Q: The target is a DUF1232 domain-containing protein from Gammaproteobacteria: MNEQEAKEKLESSSRKVTDKDIQHVLDKEQIIEEKVQKSGTLRKYFNVVKSMYGLVKAYWKGEYREIPWFTIAAIVTALLYVFNPLDVLPDVIPFLGLTDDALILAVCLKLVQQDLDDYEAWRAENDSPGSEHPDTNIE

The starting antibody Fv, with heavy (HC) and light (LC) chains each numbered sequentially, is: VH: QVQLQESGPGLVKPSETLSLTCTVSGGSESPYVYTWIRQPPGKGLEWIGYINISGKSDYNPSLKSRVTISVDTSKSQFSLKLSSVTAADTAVYYCATIGEGEFFTYYYTDVWGHGTTVTVSS VL: DIQMTQSPSSVSASVGDRVTITCRASQGIDDYLAWYQQKPGKAPKLLIYAASTLQSGVPSRFSGSGSGTDFTLTISSLQPEDFATYYCQQLLDLPFTFGQGTKVEIK

A model of the two together, with the target as the first chain:
């Protein structure tokens, strides 16, 4: 799978992401982060993956909503692909079963880099030690 | 829903190659992932390996040096080859599909073939 | 490899009994577990996936529970057609290993 094929697959799968997919990827954070950290080819993305989770969590809790839905959907799709032991996405993407998890993460990062940088700047200003706390509960 | 049928020789001589074909028919959509599973007489199920429709495969480490799974999408078939067989390879061999539940991360073995008995004997 | 251990190896029970079969993983598999029923001379049939999700067409007397390493298949009221061997399978990591099976016999 080349970069253009990976981009097209990521974009098409992202259009099918739902709120349940977001909840699922958040529920599986520990397993996915462990896979990335222990992988020889993926561990260079570990800090990026943690930043992606930070963004998705902030979005899910309503703390950071000034972000395109595509960005959330692309991140969720890439993380679920990396987790997948068969390297197979849903039925609508029959050819993404290639083994290049690093390519999917790299393509995702190229698509969402600016939004991720904006989130990190926002976090640095709002996540100062002791500055946030009881008002972050989301119902 | 798809239907699967195994075919191939029921008797294989020691040291030779066991070769089976699974023919896929029916259903409105083709599965992405196919698998082989075997069951020795009176024993449990052993996962052999998988192949997806792009041709990517992986195998049980216990068999990896002797096994090849391949797919021919033009014939709606996938195959199993197991080389250097011994009596320990005598089993019922099943082909099956891997199905996917919610969140496209939950897998299960979905549609099974009827199974074909392969005996390794002189 | 993740090893799956079932218990008991066999159980004899009467129609109407509650039957419980357990499956234990050698390492955490979260809820990536499926249960199958196999009758003599037949291919296995999926009952439950994702530890607790009942497959379409499977009677509601079958239920699954558990997460992590310890899983349970329960038949709330055993029927004559439930005489079979039951297998668990983990589907978190390759190879997708099966338990050794539990034979359920009707008295």
């Amino acid at each position: 799978m080349n970069e253009q094929e990976a981009k097209e697959k990521l974009e098409s799968s992202s259009r099918k992401v739902t709120d349940k997919d977001i909840q699922h990827v958040l529920d599986k954070e520990q397993i996915i982060e462990e896979k990335v950290q222990k992988s020889g080819t993926l561990r260079k993305y570990f800090n990026v993956v943690k930043s992606m989770y930070g963004l998705v969590k902030a979005y899910w809790k309503g703390e950071y909503r000034e972000i395109p839905w595509f960005t959330i959907a692309a991140i969720v799709t890439a993380l679920l692909y990396v987790f997948n032991p068969l390297d197979v996405l849903p039925d609508v993407i029959p050819f993404l079963g290639l083994t290049d998890d690093a390519l999917i993460l790299a393509v995702c990062l190229k698509l969402v880099q600016q939004d991720l940088d904006d989130y990190e700047a926002w976090r640095a200003e709002n996540d100062s030690p002791g500055s946030e706390h009881p008002d972050t509960n989301i119902e | 829903q798809v239907q699967l049928q195994e075919s191939g020789p029921g008797l294989v001589k020691p040291s030779e190659t066991l070769s089976l074909t699974c023919t896929v028919s029916g259903g409105s959509e083709s599965p992405y992932v196919y698998t082989w599973i075997r069951q020795p007489p009176g024993k449990g199920l052993e996962w052999i390996g998988y192949i997806n429709i792009s041709g990517k495969s992986d195998y049980n480490p216990s068999l990896k040096s002797r096994v090849t799974i391949s797919v021919d999408t033009s014939k709606s078939q996938f195959s199993l080859k197991l080389s250097s067989v011994t009596a320990a390879d005598t089993a019922v061999y099943y082909c099956a599909t891997i199905g996917e539940g919610e969140f496209f991360t939950y897998y299960y073995t979905d549609v099974w073939g009827h199974g074909t008995t392969v005996t390794v004997s002189s | 490899d993740i090893q799956m251990t079932q218990s008991p190896s066999s159980v004899s029970a009467s129609v109407g009994d509650r039957v419980t079969i357990t499956c234990r993983a050698s390492q955490g598999i979260d809820d990536y577990l499926a249960w199958y029923q196999q009758k003599p001379g037949k291919a296995p049939k999926l009952l439950i996936y994702a530890a607790s999700t009942l497959q379409s067409g499977v009677p509601s007397r079958f239920s699954g529970s558990g997460s992590g390493t310890d899983f349970t298949l329960t038949i709330s009221s055993l029927q004559p057609e439930d005489f079979a061997t039951y297998y668990c399978q983990q589907l978190l990591d390759l190879p997708f290993t099966f338990g050794q099976g539990t034979k359920v016999e009707i008295k």

A: Every structure and effect on binding described here is computed, not measured.

Q: Trial 1 combines HC I53L, LC L91F and LC L92A. What do they change?

A: HC I53, in CDR-H2, rests on target P94. In CDR-L3, LC L91 grazes target P85 and LC L92 lies against target F83. The variant scores far below the parent, the best design so far. Its pose is uncertain, but alanine may be too small to cover F83.

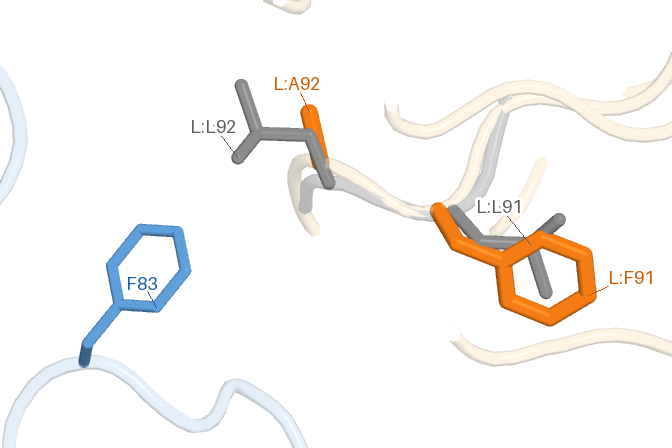
LC L92A and L91F near target F83, overlaid on the parent's pose, with old side chains gray, new ones orange and target residues blue. Throughout, dashed lines are the polar contacts of just the one model drawn; only those that persist from model to model count as bonds in the text.

Q: What about HC E100H and F104Y in trial 2?

A: Both are in CDR-H3, where E100 brushes target P90 and F104 contacts target L80, L89 and P90. The pair ranks worse. No reliable pose emerges, though a hydroxyl might be awkward among those nonpolar residues.

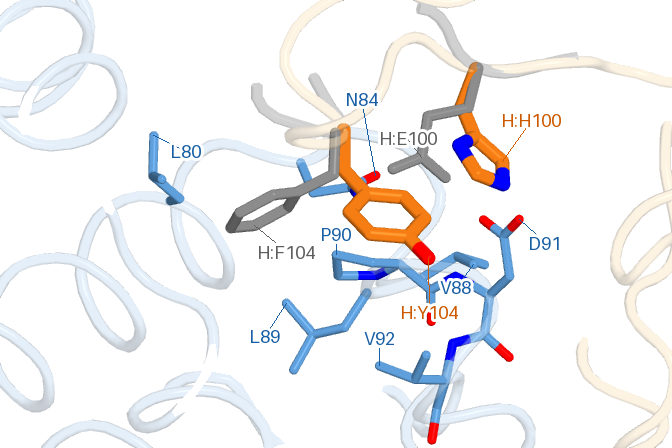
HC F104Y and E100H on the parent's pose, near target L80, L89 and P90.

Q: Trial 3 swaps CDR-H3 aromatics with HC Y106F and Y107W. What happens?

A: HC Y106 leans on target H24, while HC Y107 hydrogen-bonds to target N84 and lies along N84, P85 and L86. The modelled interface probably deteriorates. Both hydroxyls disappear, but the placement is too doubtful to blame either loss.

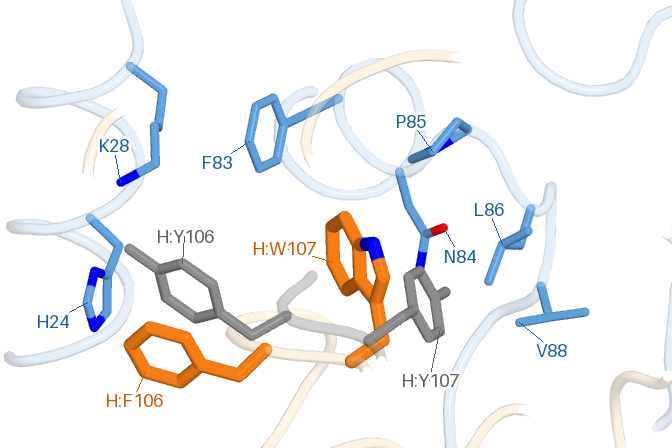
HC Y107W and Y106F with target H24, N84, P85 and L86.

Q: And trial 4, HC K56N with LC L92I?

A: HC K56, in CDR-H2, forms a salt bridge with target D87 and touches T99; LC L92 meets target F83. The mutations are predicted to weaken binding greatly. The geometry is unresolved, but neutral asparagine cannot keep the salt bridge, a plausible cost.

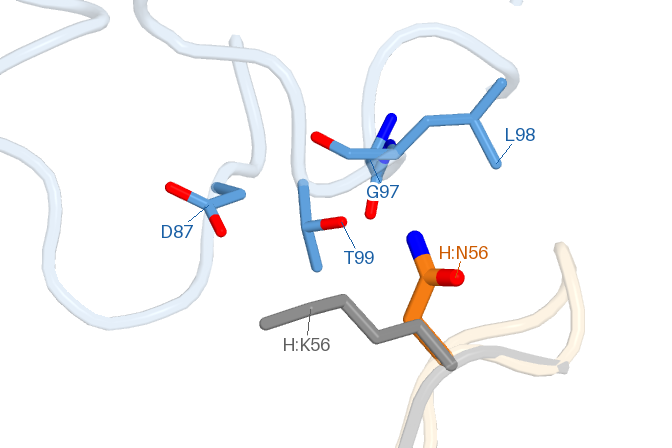
HC K56N on the parent's pose, near target D87 and T99.

Q: How do LC D30E and L92V fare in trial 5?

A: LC D30, in CDR-L1, pairs with the charge of target K28 and contacts I31, while LC L92 covers target F83. The variant ranks much worse, without a dependable pose. Charge is conserved, so side-chain length or shape may be responsible.

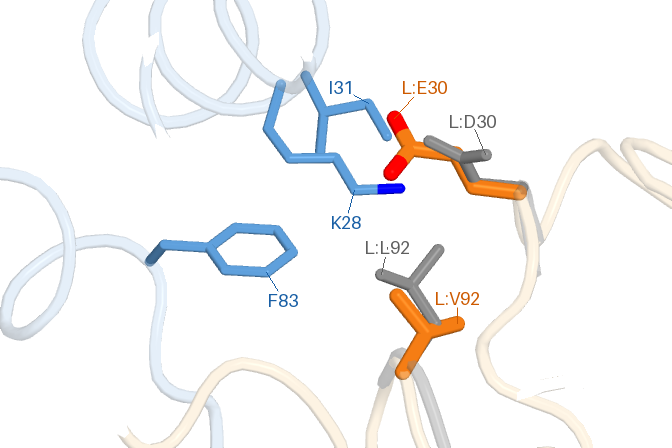
LC D30E and L92V on the parent's pose, with target K28, I31 and F83.

Q: Trial 6 tries HC E29Y and F103L. Where do they sit?

A: HC E29, in CDR-H1, has no consistent target contact. HC F103, in CDR-H3, lies across the target's helical K20, D21 and H24. This design scores below the parent. Its placement is unclear, leaving the cause open.

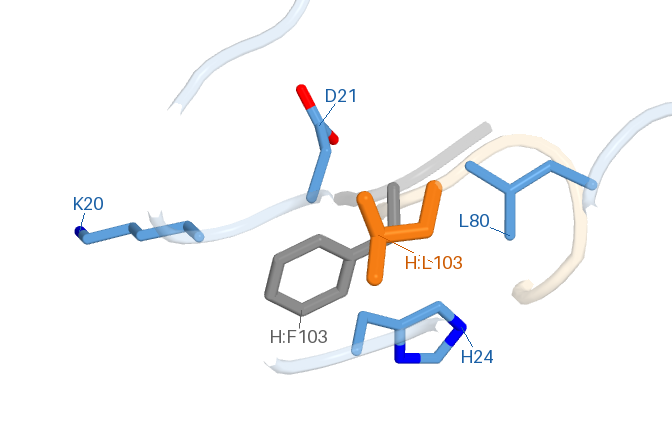
HC F103L on the parent's pose, beside target K20, D21, H24 and L80.

Q: What follows from HC Y32H and T105Q in trial 7?

A: HC Y32, in CDR-H1, touches target P90 and P94. HC T105 hydrogen-bonds to target H24 and nestles against L80 and F83. The modelled interface deteriorates. With no trustworthy pose, one can only suggest that the longer glutamine fits threonine's niche poorly.

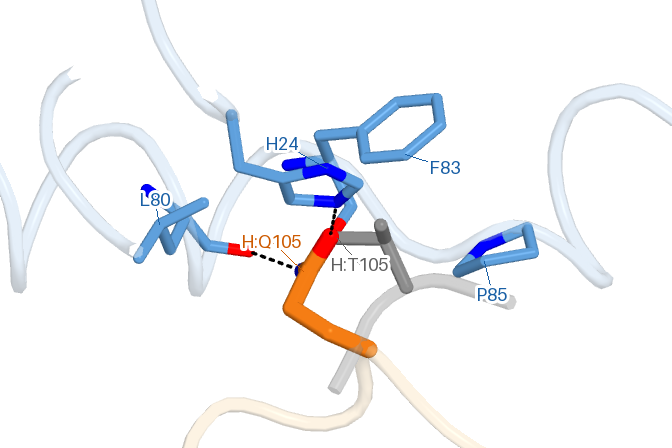
HC T105Q among target H24, L80 and F83.

Q: Trial 8 pairs HC F104I with LC L92Y. How does it rank?

A: HC F104 contacts target L80, L89 and P90, and LC L92 contacts target F83. The variant ranks better and becomes the parent. The pose shifts: HC I104 meets target L80 and Y81, LC Y92 keeps F83, and HC F103 gains target S13 and V17, although LC D31 loses its salt bridge to target K28. A smaller HC 104 may let CDR-H3 settle against the helices, but neither mutation is tested alone.

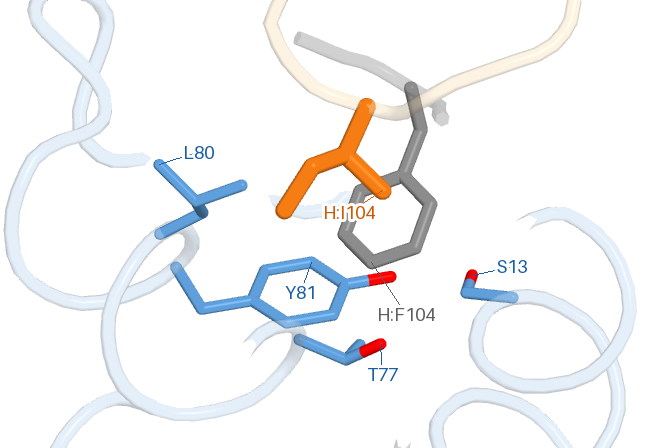
HC F104I near target L80 and Y81, with the old binder overlaid on the new pose.

Q: What do HC I104Y and LC Y92F do in trial 9?

A: HC I104 sits on target L80 and Y81, and LC Y92 on target F83. The result scores below the parent. HC Y104 keeps only Y81, and although LC F92 adds target I31, LC D31 loses a salt bridge with target K20. The bulkier HC 104 may disturb the fit.

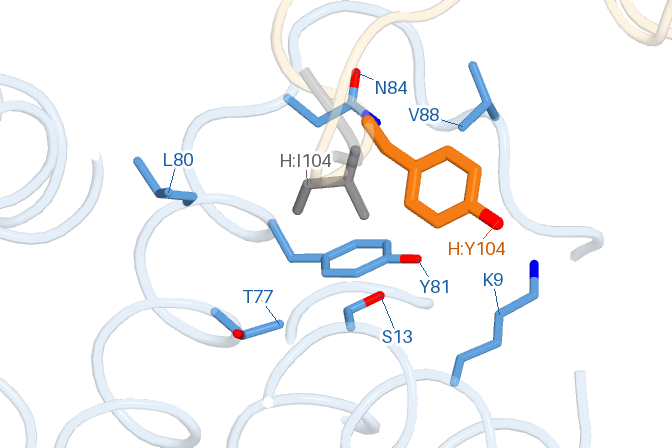
HC I104Y with target T77, L80 and Y81.

Q: And HC I104D with LC L91I, in trial 10?

A: HC I104 again starts on target L80 and Y81, while LC L91 skims target P85. Binding is predicted to weaken sharply. The pose is unsettled, but a carboxylate on that hydrophobic patch would likely be costly.

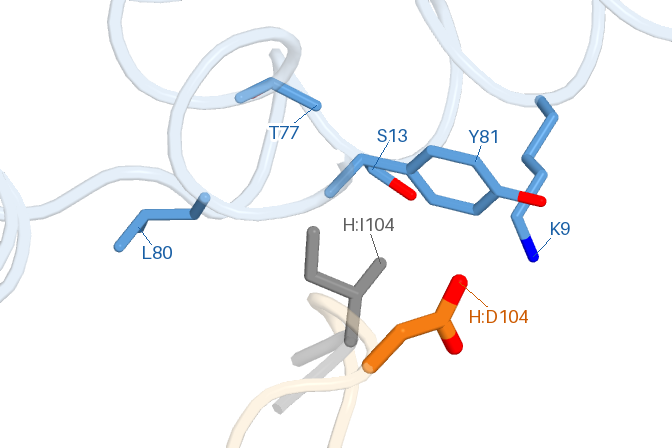
HC I104D near target T77, L80 and Y81.

Q: Trial 11 brings HC E100Q, HC I104P and LC L91F. What is predicted?

A: HC E100 has no regular partner, HC I104 contacts target L80 and Y81, and LC L91 grazes target P85. The modelled interface improves, and all three carry forward. HC Q100 reaches target P90, HC P104 only brushes target D21 and L80, and LC F91 still just grazes P85. HC F103 gains target K16 and Y81, so proline may help by shaping the loop, though its share cannot be separated.

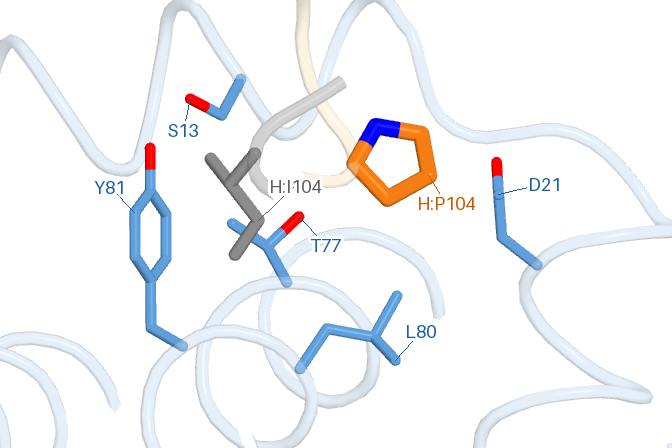
HC I104P with target D21, L80 and Y81.

Q: Trial 12 restores two starting residues through HC P104F and LC Y92L. With what effect?

A: HC P104 has little contact with target D21 and L80, whereas LC Y92 now spans target K28, I31 and F83. The variant falls far below the parent. In a shifted pose, LC L92 retains only F83, and HC F104 touches target Y81 and P90 while HC F103 loses Y81. Reduced light-chain coverage and competition between the neighboring rings could both contribute.

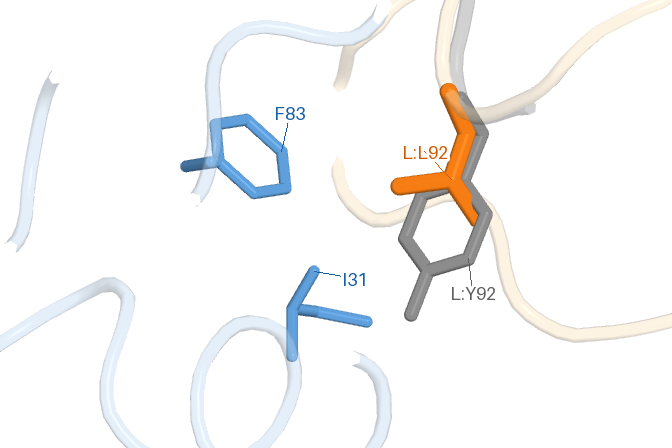
LC Y92L near target I31 and F83, with the old binder overlaid on the new pose.

Q: What about trial 13, HC Y50D and LC D31G?

A: HC Y50, in CDR-H2, rests on target L86 and hydrogen-bonds to its backbone. LC D31 forms a salt bridge with target K20. The pair ranks far worse. It cannot be placed reliably, but losing both aromatic packing and a charge pair is a likely explanation.

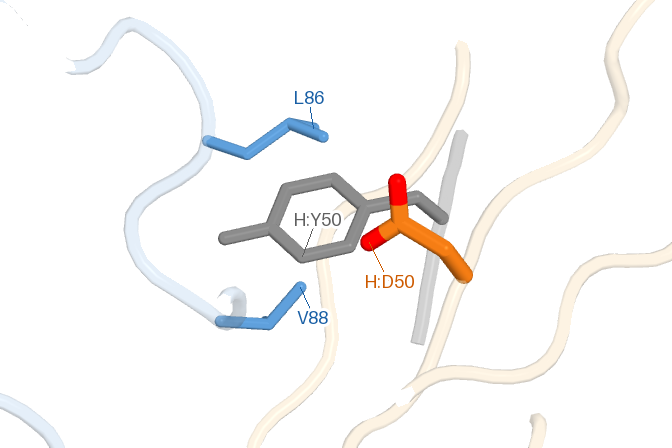
HC Y50D beside target L86 and V88.

Q: Trial 14 introduces HC F103V and Y107L. What do they replace?

A: HC F103 bridges target S13, K16 and V17 to T77, L80 and Y81. HC Y107 hydrogen-bonds to target N84 and lies along N84 to L86. The mutations are predicted to strengthen binding, and both enter the parent. HC V103 keeps only K16 and V17, and HC L107 only L86. However, the pose shifts, bringing HC I98 onto L86 and letting HC N52 hydrogen-bond to the backbone of target D87. Smaller side chains may allow this reseating.

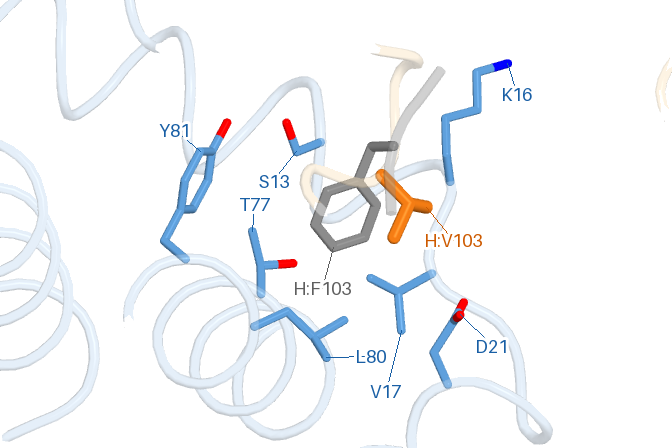
HC F103V among target K16, V17, L80 and Y81.

Q: How do HC S30K and V103F fare in trial 15?

A: HC S30, in CDR-H1, has no lasting target contact, and HC V103 touches target K16 and V17. The modelled interface deteriorates markedly. HC K30 finds no partner and HC F103 reaches target S13, T77 and Y81, while backbone hydrogen bonds from HC E102 to target S13 and HC P104 to target N84 vanish. Those losses may matter, but the responsible mutation is unclear.

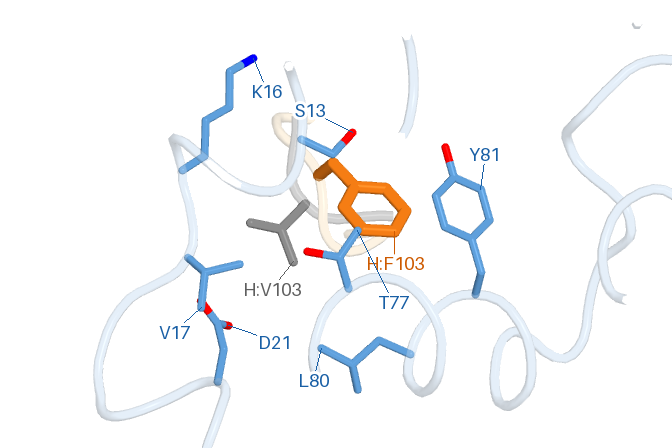
HC V103F with target S13, T77 and Y81.

Q: Trial 16 combines HC V103F with LC Y32H. What happens?

A: HC V103 contacts target K16 and V17. LC Y32, in CDR-L1, hydrogen-bonds to target K28 and lies against K28 and F83. This variant scores above the parent and replaces it. LC H32 preserves those interactions as the pose shifts. HC F103 covers target S13, V17, T77, L80 and Y81, and HC Q100 hydrogen-bonds to target N84. Given trial 15, phenylalanine's value seems to depend on the accompanying mutation; the smaller histidine may permit a better seating.

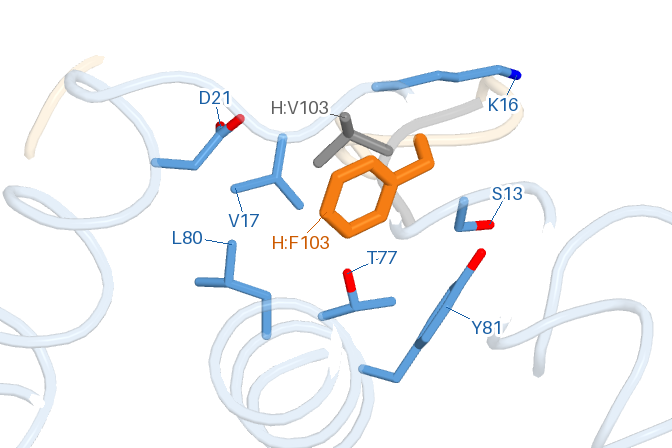
HC V103F amid target S13, V17, T77, L80 and Y81.

Q: And trial 17, HC E102Q with LC F91Y?

A: HC E102 sits near the like-charged target D91, and LC F91 skims target P85. The variant ranks far worse, with no credible pose. Removing repulsion would ordinarily help, so the contacts do not explain this.

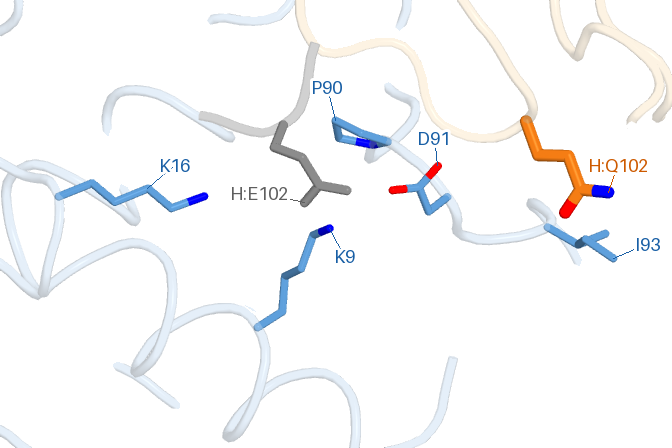
HC E102Q on the parent's pose, near target K16, P90 and D91.

Q: Which design is best overall?

A: The trial 16 design ranks far better than the start and has a confidently predicted interface. It carries HC E100Q, F104P and Y107L, with LC Y32H, L91F and L92Y: VH: QVQLQESGPGLVKPSETLSLTCTVSGGSESPYVYTWIRQPPGKGLEWIGYINISGKSDYNPSLKSRVTISVDTSKSQFSLKLSSVTAADTAVYYCATIGQGEFPTYLYTDVWGHGTTVTVSS VL: DIQMTQSPSSVSASVGDRVTITCRASQGIDDHLAWYQQKPGKAPKLLIYAASTLQSGVPSRFSGSGSGTDFTLTISSLQPEDFATYYCQQFYDLPFTFGQGTKVEIK

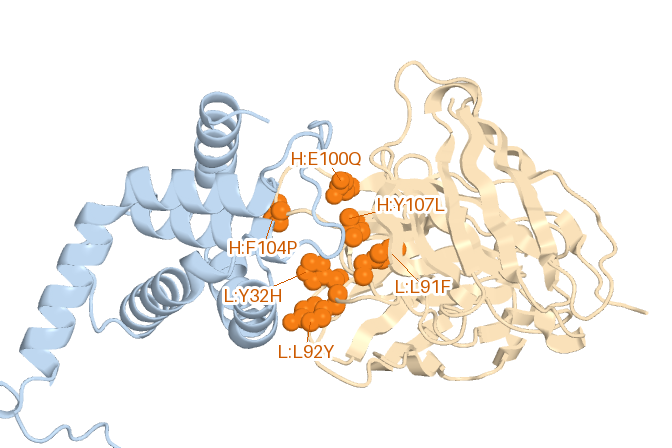
The final complex, with the target pale blue, the binder pale orange and side chains that differ from the start as orange spheres.

Q: What does this target want from a binder?

A: The predictions favor hydrophobic cover for the target's loop at P85 and L86, supplied by HC V33, Y50, I98 and L107 and by LC F96, with HC I53 on target P94. On the helices, they favor an aromatic HC 103 spanning target V17, L80 and Y81 when its surroundings allow, beside a compact, nonpolar HC 104. Tyrosine at LC 92 and histidine at LC 32 suit target K28 and F83.

Polar partners complete the modelled interface: neutral HC Q100 for target N84, positive HC K56 for target D87, and acidic LC D30 and D31 for target K28 and K20.

The predictions discourage aspartate at HC 50 or 104, a return to aromatic bulk at HC 104, small aliphatic residues at LC 92, and removing the charge at HC 56 or LC 31. Since every trial combines mutations, these preferences remain inferences.